# Shaping a minibinder against a bacterial endonuclease

The target is a bacterial endonuclease, or possibly one domain of it: MNKKFIQLAKDRNLLYRGGFLPYNPTLLEHARNLRKHATPEERKLWKFLKSLPIRVLRQRPIDHYIVDFYIPAQNTVIEIDGGQHFSEVGKQMDSTRTKTLELYDLKVLRYTNLEIISEFDAVCKLLYSEFALDR

The starting binder is a helical protein of 79 residues: MEEEVRELEREAERLIRQVRRMAKDDEEMRQKLDFLEEEFKGIKASRIDAEKIQPLKDLVDPLKYALDVVEDLLENANQ

The two are predicted to dock like this:
């Protein structure tokens, strides 16, 4: 078990067992509901991701968050940002979420709904390169 | 207390069986489950029922997490 993650789990009141990253177990029911009721943008990106020769998991509890897509072999999280936060409070919350996920040695990739709708080919090309699938 | 322990043991056993059935072709998940099942066997072998409750609760949660993961993976495979 990772010593840093053991300490994070203690400090943040998270469960760290079974080879899963530390998580809040009370989030599991919410995560299952989110997976059942995926947004159109989440379904669009999922259709592309599930075609790749990599394990992709949906709506995974990590820390106190539920991340949209998690790729364990690449230590990568992908998030579709459904709302734009223009306030300083909203921007601080987004930064805190990213910084927290990075404590688990995760890379966080974010795309807006608009990027999924209007620039999807570019998003797919970037992801294909990110996962070293274009070589 | 003894009934709560038996209920938790039954729940853990059901979860282990279900995850193992659903993950039969998934070596990575089988390895995680093997570790969790060894922990379960160790807890079950304890002679003091009162000391089993919290360890069993702490084991049931990752088993539920594992079940959710394999359910997601099987949805993908059946597309």
């Amino acid at each position: 078990m990772n010593k840093k993650f053991i300490q994070l789990a203690k400090d943040r009141n998270l469960l760290y067992r079974g080879g899963f990253l530390p998580y809040n177990p009370t989030l599991l029911e919410h995560a299952r509901n989110l997976r059942k009721h995926a947004t159109p943008e989440e379904r669009k990106l999922w259709k592309f991701l599930k075609s790749l020769p990599i394990r992709v998991l949906r709506q995974r509890p990590i820390d106190h968050y539920i991340v949209d897509f998690y790729i364990p072999a690449q230590n990568t999280v992908i998030e579709i940002d459904g709302g734009q936060h223009f306030s300083e409070v909203g921007k601080q919350m987004d930064s805190t979420r990213t910084k927290t996920l990075e404590l688990y040695d995760l890379k966080v990739l974010r795309y807006t709904n608009l990027e999924i709708i209007s620039e999807f080919d570019a998003v797919c090309k970037l992801l294909y390169s990110e996962f070293a699938l274009d070589r | 207390m003894e009934e709560e322990v038996r209920e938790l043991e039954r729940e853990a056993e059901r979860l282990i069986r279900q995850v193992r059935r659903m993950a039969k072709d998934d070596e990575e998940m089988r390895q995680k489950l093997d570790f969790l099942e060894e922990e379960f066997k160790g807890i079950k072998a304890s002679r003091i029922d009162a000391e089993k409750i919290q360890p069993l609760k702490d084991l049931v949660d990752p088993l539920k997490y594992a079940l959710d993961v394999v359910e997601d993976l099987l949805e993908n495979a059946n597309q």

The site is rich in arginine. Binder helix 3 runs from target L15, Y23 and P25, past R32, R35 and R60, to L57, R58 and W46. Helix 2 lies beside the target loop spanning R17 to F20, while binder D26 and E28 pair with target R55.

Every structure and binding effect described here is predicted by computation, and none is measured in a laboratory. Each round starts from the best design so far, and its mutations carry forward only if they improve on it.

## Helix 3 beside target L57 and R58

What does D72Q do, late in binder helix 3? It raises predicted affinity, and the mutation is kept. The aspartate forms a salt bridge with target R58, hydrogen-bonds to its backbone and rests against R35. Glutamine gives up the salt bridge, keeps the other contacts and also lies along L57 and R58. Binder E75 loses its bridge to R58 too, so the added packing seems to outweigh charge pairing here.

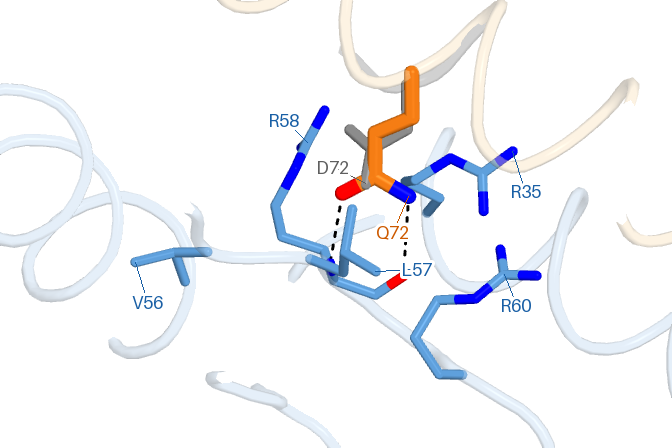
D72Q near target R35, L57 and R58, with the old side chain in gray, the new one in orange and target residues in blue. Throughout, dashed lines are the polar contacts of just the one model drawn; the text goes by what most predictions agree on, which may be fewer bonds.

How does a larger side chain fare in the same place, with Q72W? Predicted affinity is far lower, so glutamine stays. Tryptophan touches the same target residues, reaches W46 as well, and hydrogen-bonds to the backbone of V56 instead of R58. The contacts alone hardly explain such a drop, though the rigid rings may be too bulky to sit comfortably.

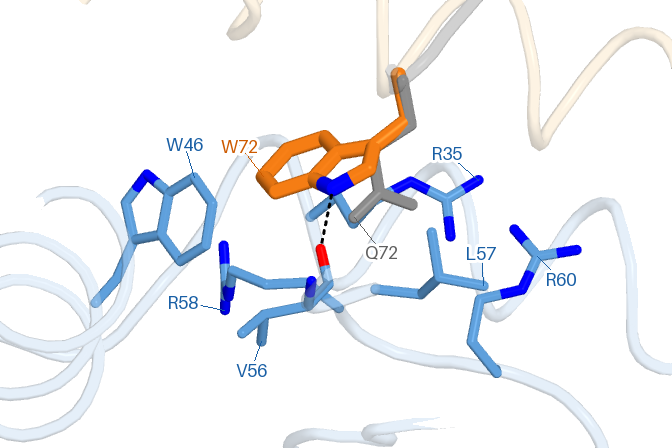
Q72W among target R35, W46, V56, L57 and R58.

What if L73V shortens the next binder residue? Predicted affinity is about the same, and leucine remains. Valine still meets target R55 but no longer reaches L57, and binder E28 loses its salt bridge with R55. Neither loss appears costly.

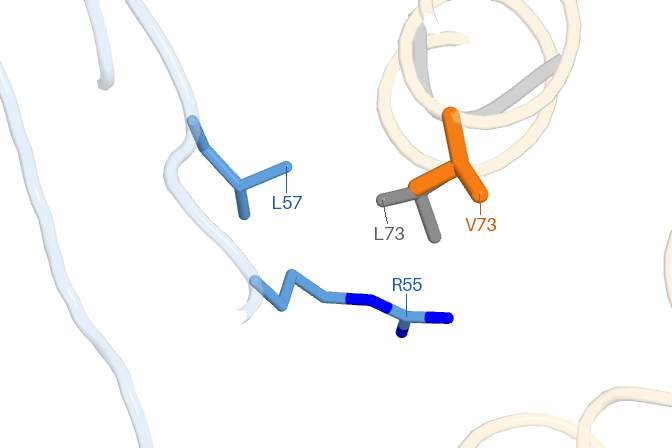
L73V beside target R55 and L57.

## Around the target's L15 to P25 stretch

Do V19I in helix 1 and D61H in helix 3 make a difference together? The round leaves predicted affinity essentially unchanged, and neither is kept. Binder position 19 has no lasting contact with the target in either form. Histidine at 61 retains the contact with target P25 and adds L15. The hydrogen bond to target Y23 comes from the binder's backbone, so it can survive a change of side chain.

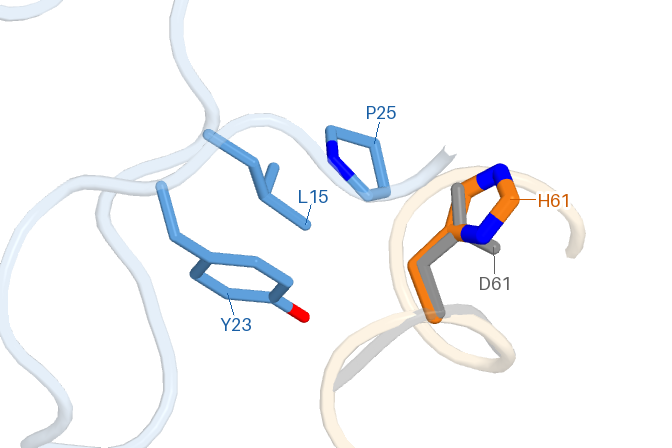
D61H with target L15, Y23 and P25.

What follows when P62N replaces the proline in helix 3? Predicted affinity is higher, and N62 joins the best design so far. Proline sits against target L15 and R17, whereas asparagine keeps L15 and hydrogen-bonds to Y23. Binder F35 and E39 now lean on target R17, and binder D58 on L15, while binder M29 and L36 let go of F20 and G18. The gain could come from the new bond, from this resettling, or from removing a residue that tends to strain helices.

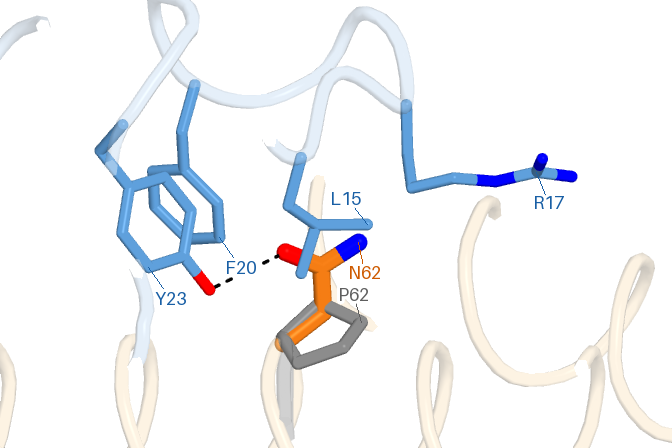
P62N near target L15, R17, F20 and Y23.

How does F35E in helix 2 work out alongside L73V? The pair makes little difference to predicted affinity and is set aside. Glutamate loses the ring's contact with target R17 and only grazes G18 and G19, while valine again falls short of L57. Binder M29 and L36 regain their contacts, and N62 bonds to the backbone of target R17, which may compensate.

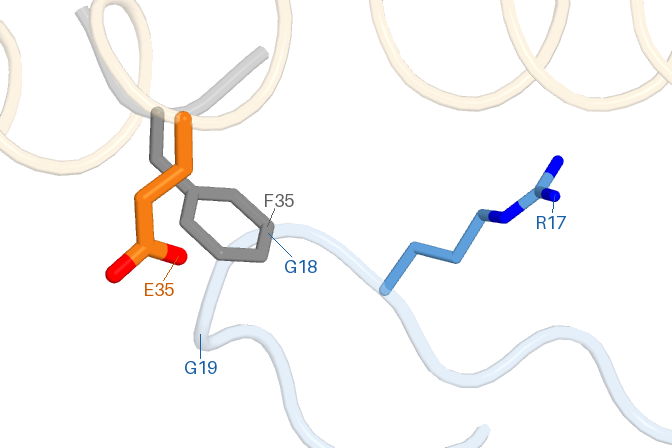
F35E beside target R17, G18 and G19.

## Along the target's arginine-rich face

What happens when Q72M exchanges the binder's amide for a nonpolar chain of similar length? Predicted affinity holds level, so Q72 remains. Methionine lies against target R35, L57 and R58 without the hydrogen bond to the R58 backbone. Taken with aspartate and tryptophan, this suggests that a flexible, uncharged side chain of medium size matters more here than that bond.

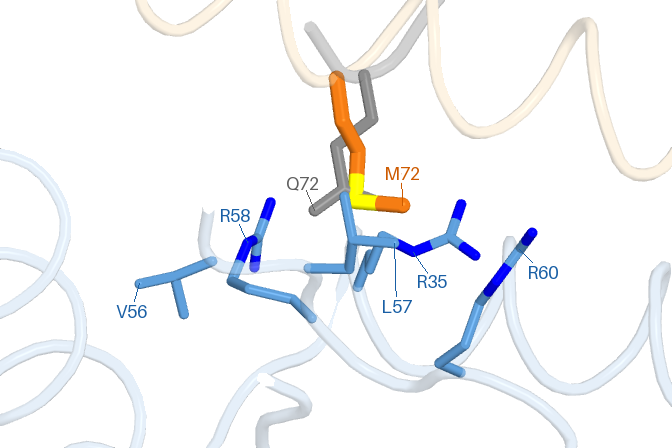
Q72M near target R35, L57 and R58.

Does a negative charge from N62D change anything? Predicted affinity stays about where it is, and the mutation is not adopted. The binder takes a different pose, however: position 62 leaves target L15 and Y23 to form salt bridges with R32 and R35. Because the whole arrangement changes, this round cannot tell us what the Y23 hydrogen bond is worth.

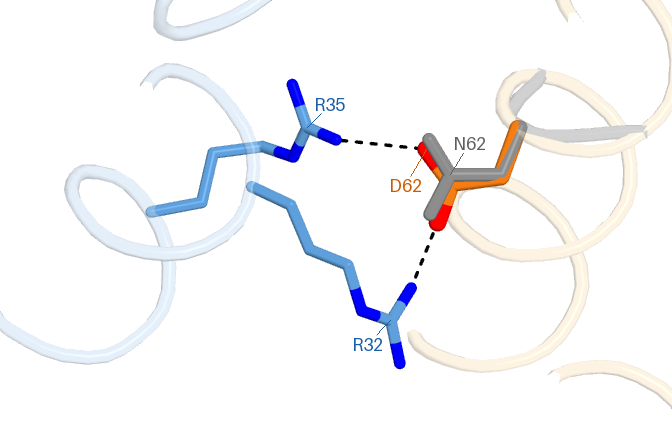
N62D with target R32 and R35, the old binder laid onto the new pose.

What comes of introducing phenylalanines with D26F in the binder's loop and V69F in helix 3? Predicted affinity is much lower, and both are dropped. Beforehand, D26 pairs with target R55 and V69 touches L57. The variant cannot be placed reliably on the target, so its contacts are unknown. A lost salt bridge and crowding at 69 are both plausible causes, but this round cannot separate them.

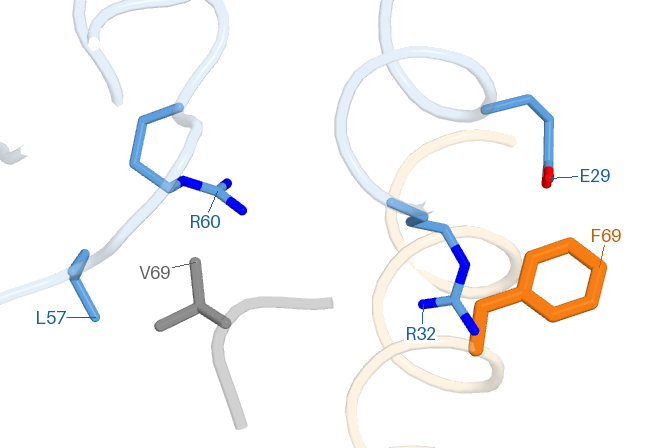
V69F near target E29, R32, L57 and R60, the variant laid onto the earlier design's pose.

How is the positive charge of L73K received? It lowers predicted affinity, and leucine is retained. Lysine loses the contact with target L57 and brings its charge close to that of R55. Since valine also loses L57 at no clear cost, repulsion is the likelier explanation.

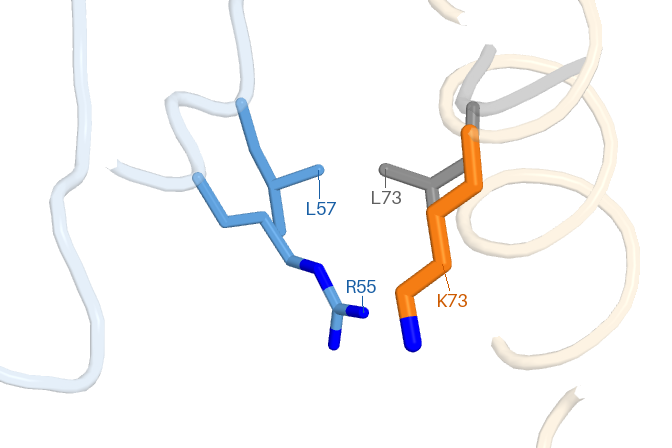
L73K next to target R55 and L57.

What does a broad ring contribute earlier in helix 3, through D61W? There is no appreciable change in predicted affinity, so D61 stays. Tryptophan keeps the backbone bond to target Y23 and the contact with P25, and spreads onto L15 and L28. Farther along the helix, binder D68, Q72 and L73 each lose some packing, perhaps offsetting the added surface.

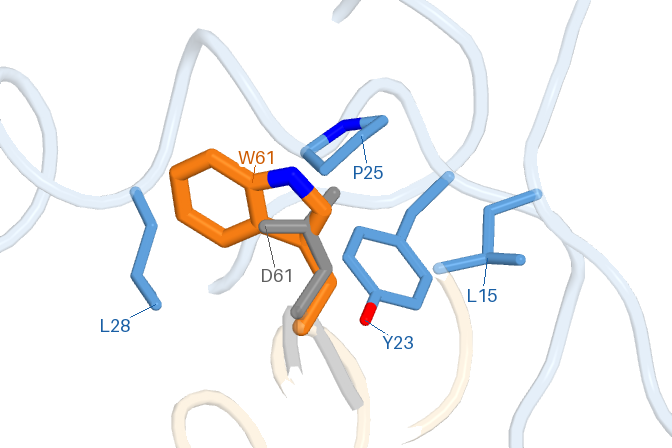
D61W among target L15, Y23, P25 and L28.

## Around target R55 and R60

What if D26A trims the binder's loop aspartate to a methyl group? Predicted affinity falls sharply, and the mutation is discarded. Alanine cannot form the salt bridge with target R55 and makes no stable contact of its own. The pose shifts, binder E28 also parts from R55, and binder K32 loses its hold on target G19 and F20. D26 therefore seems to anchor this whole edge of the interface.

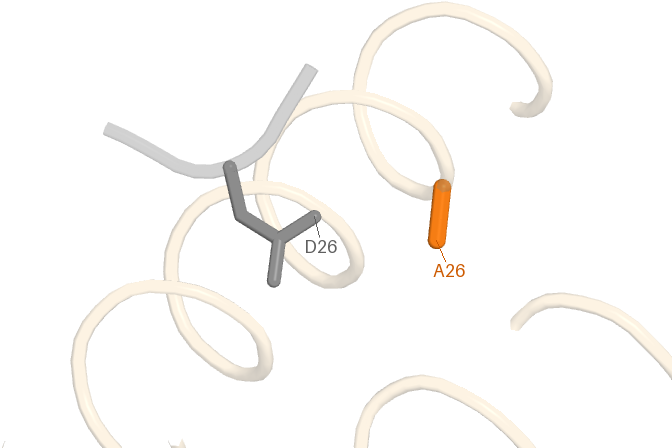
D26A with the old binder laid onto the new pose and no target residue near enough to draw.

Where do E39D in helix 2 and V69E in helix 3 take the design? Together they give higher predicted affinity, and both carry forward. Aspartate at 39 preserves the salt bridge with target R17, though it no longer lies against that residue. Glutamate at 69 keeps valine's contact with target L57 and adds salt bridges to R55 and R60. An acid between these arginines is an appealing explanation, but neither mutation is tested alone, so the credit belongs to the pair.

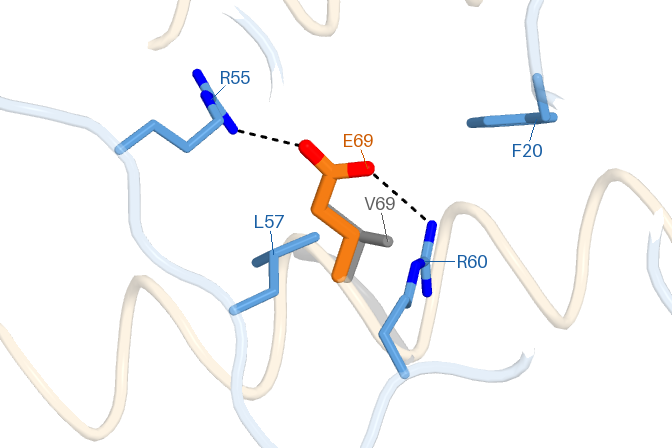
V69E among target F20, R55, L57 and R60.

## The rim and the surrounding binder surface

How does D61H behave on its own in this design? Predicted affinity is similar, and aspartate stays. Histidine again adds target L15 to the contacts with Y23 and P25, while binder N62 loses its touch on L15. With aspartate, histidine and tryptophan faring alike, the backbone bond they share may be this position's main contribution.

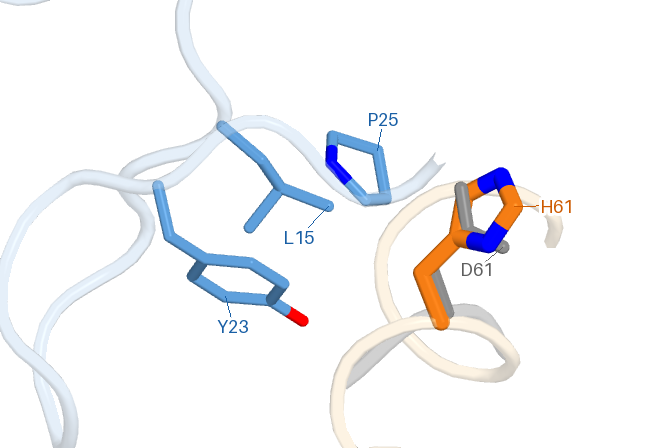
D61H beside target L15, Y23 and P25.

Does reversing a charge in helix 1 with R10E matter? Predicted affinity barely moves, and the mutation is left out. Neither residue makes a lasting contact with the target, which suggests that extra negative charge needs a nearby partner to be useful.

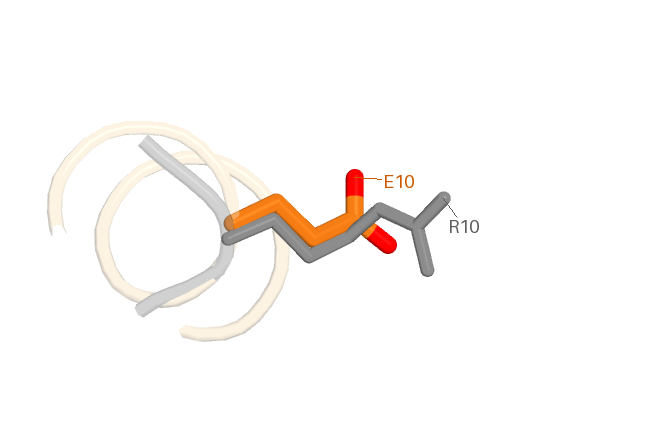
R10E, with no target residue close enough to show.

What about E38F, which puts an aromatic ring on helix 2? The result is comparable predicted affinity, so E38 remains. Although its neighbor D39 pairs with target R17, position 38 has no steady partner on the target as either glutamate or phenylalanine. Adjacent residues in a helix point about a hundred degrees apart, so they can have quite different roles.

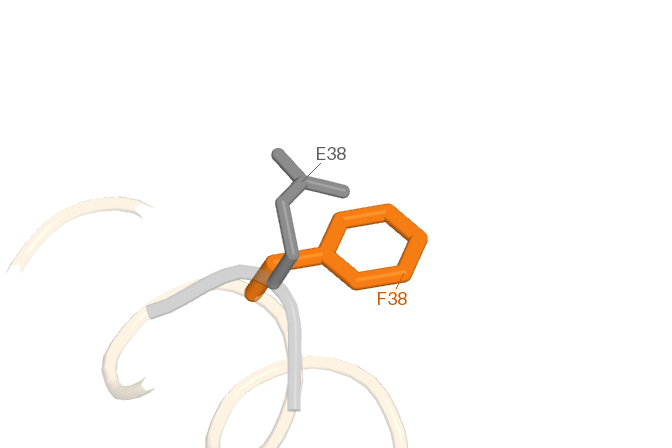
E38F, with no target residue within drawing range.

What is the effect of removing a charge from helix 3 with E51A? Predicted affinity is effectively unchanged, and the mutation is not kept. Neither glutamate nor alanine consistently touches the target, so there is probably little to gain or lose.

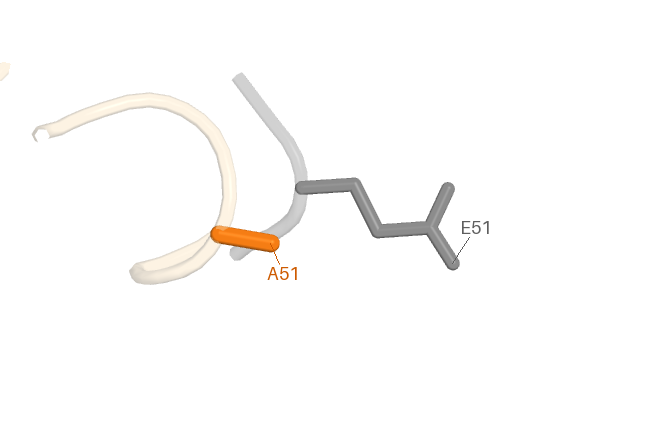
E51A, with no target residue near enough to appear.

## The interface as a whole

The best design overall carries E39D, P62N, V69E and D72Q, and its predicted affinity is far higher than that of the starting binder. Its interface is modelled with confidence, and its sequence is: MEEEVRELEREAERLIRQVRRMAKDDEEMRQKLDFLEEDFKGIKASRIDAEKIQPLKDLVDNLKYALDEVEQLLENANQ

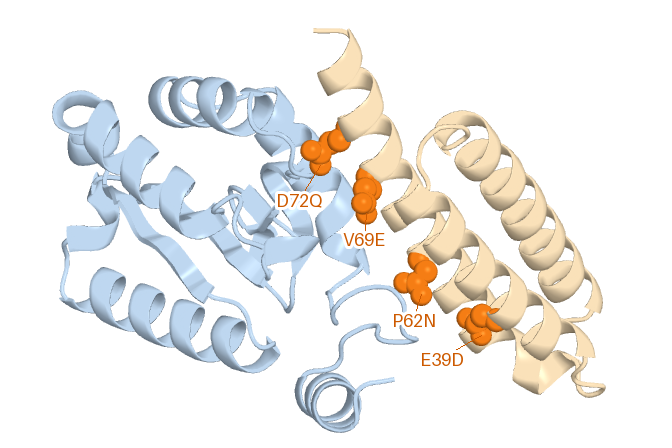
The final complex, with the target in pale blue, the binder in pale orange and the side chains that differ from the start as orange spheres.

The predictions favor acidic side chains placed directly against the target's arginines. Binder D26 and E28 meet R55, D39 meets R17, and E69 spans R55 and R60. Binder D68 pairs with R32, R35 and R60, and E71 with R32, while the ring of binder Y65 sits among target F20, Y23, R60 and P61. The roles of E28, Y65, D68 and E71 rest on modelled contacts alone, since no round mutates them.

Between the charges, the predictions favor asparagine over proline at binder position 62, a flexible neutral chain such as glutamine or methionine at 72, and leucine or valine at 73. Position 61 tolerates varied side chains, and the mutations tried away from the interface offer no clear gain. The predictions argue against removing the acid at 26, placing tryptophan at 72, combining phenylalanines at 26 and 69, or putting a positive charge at 73 beside target R55.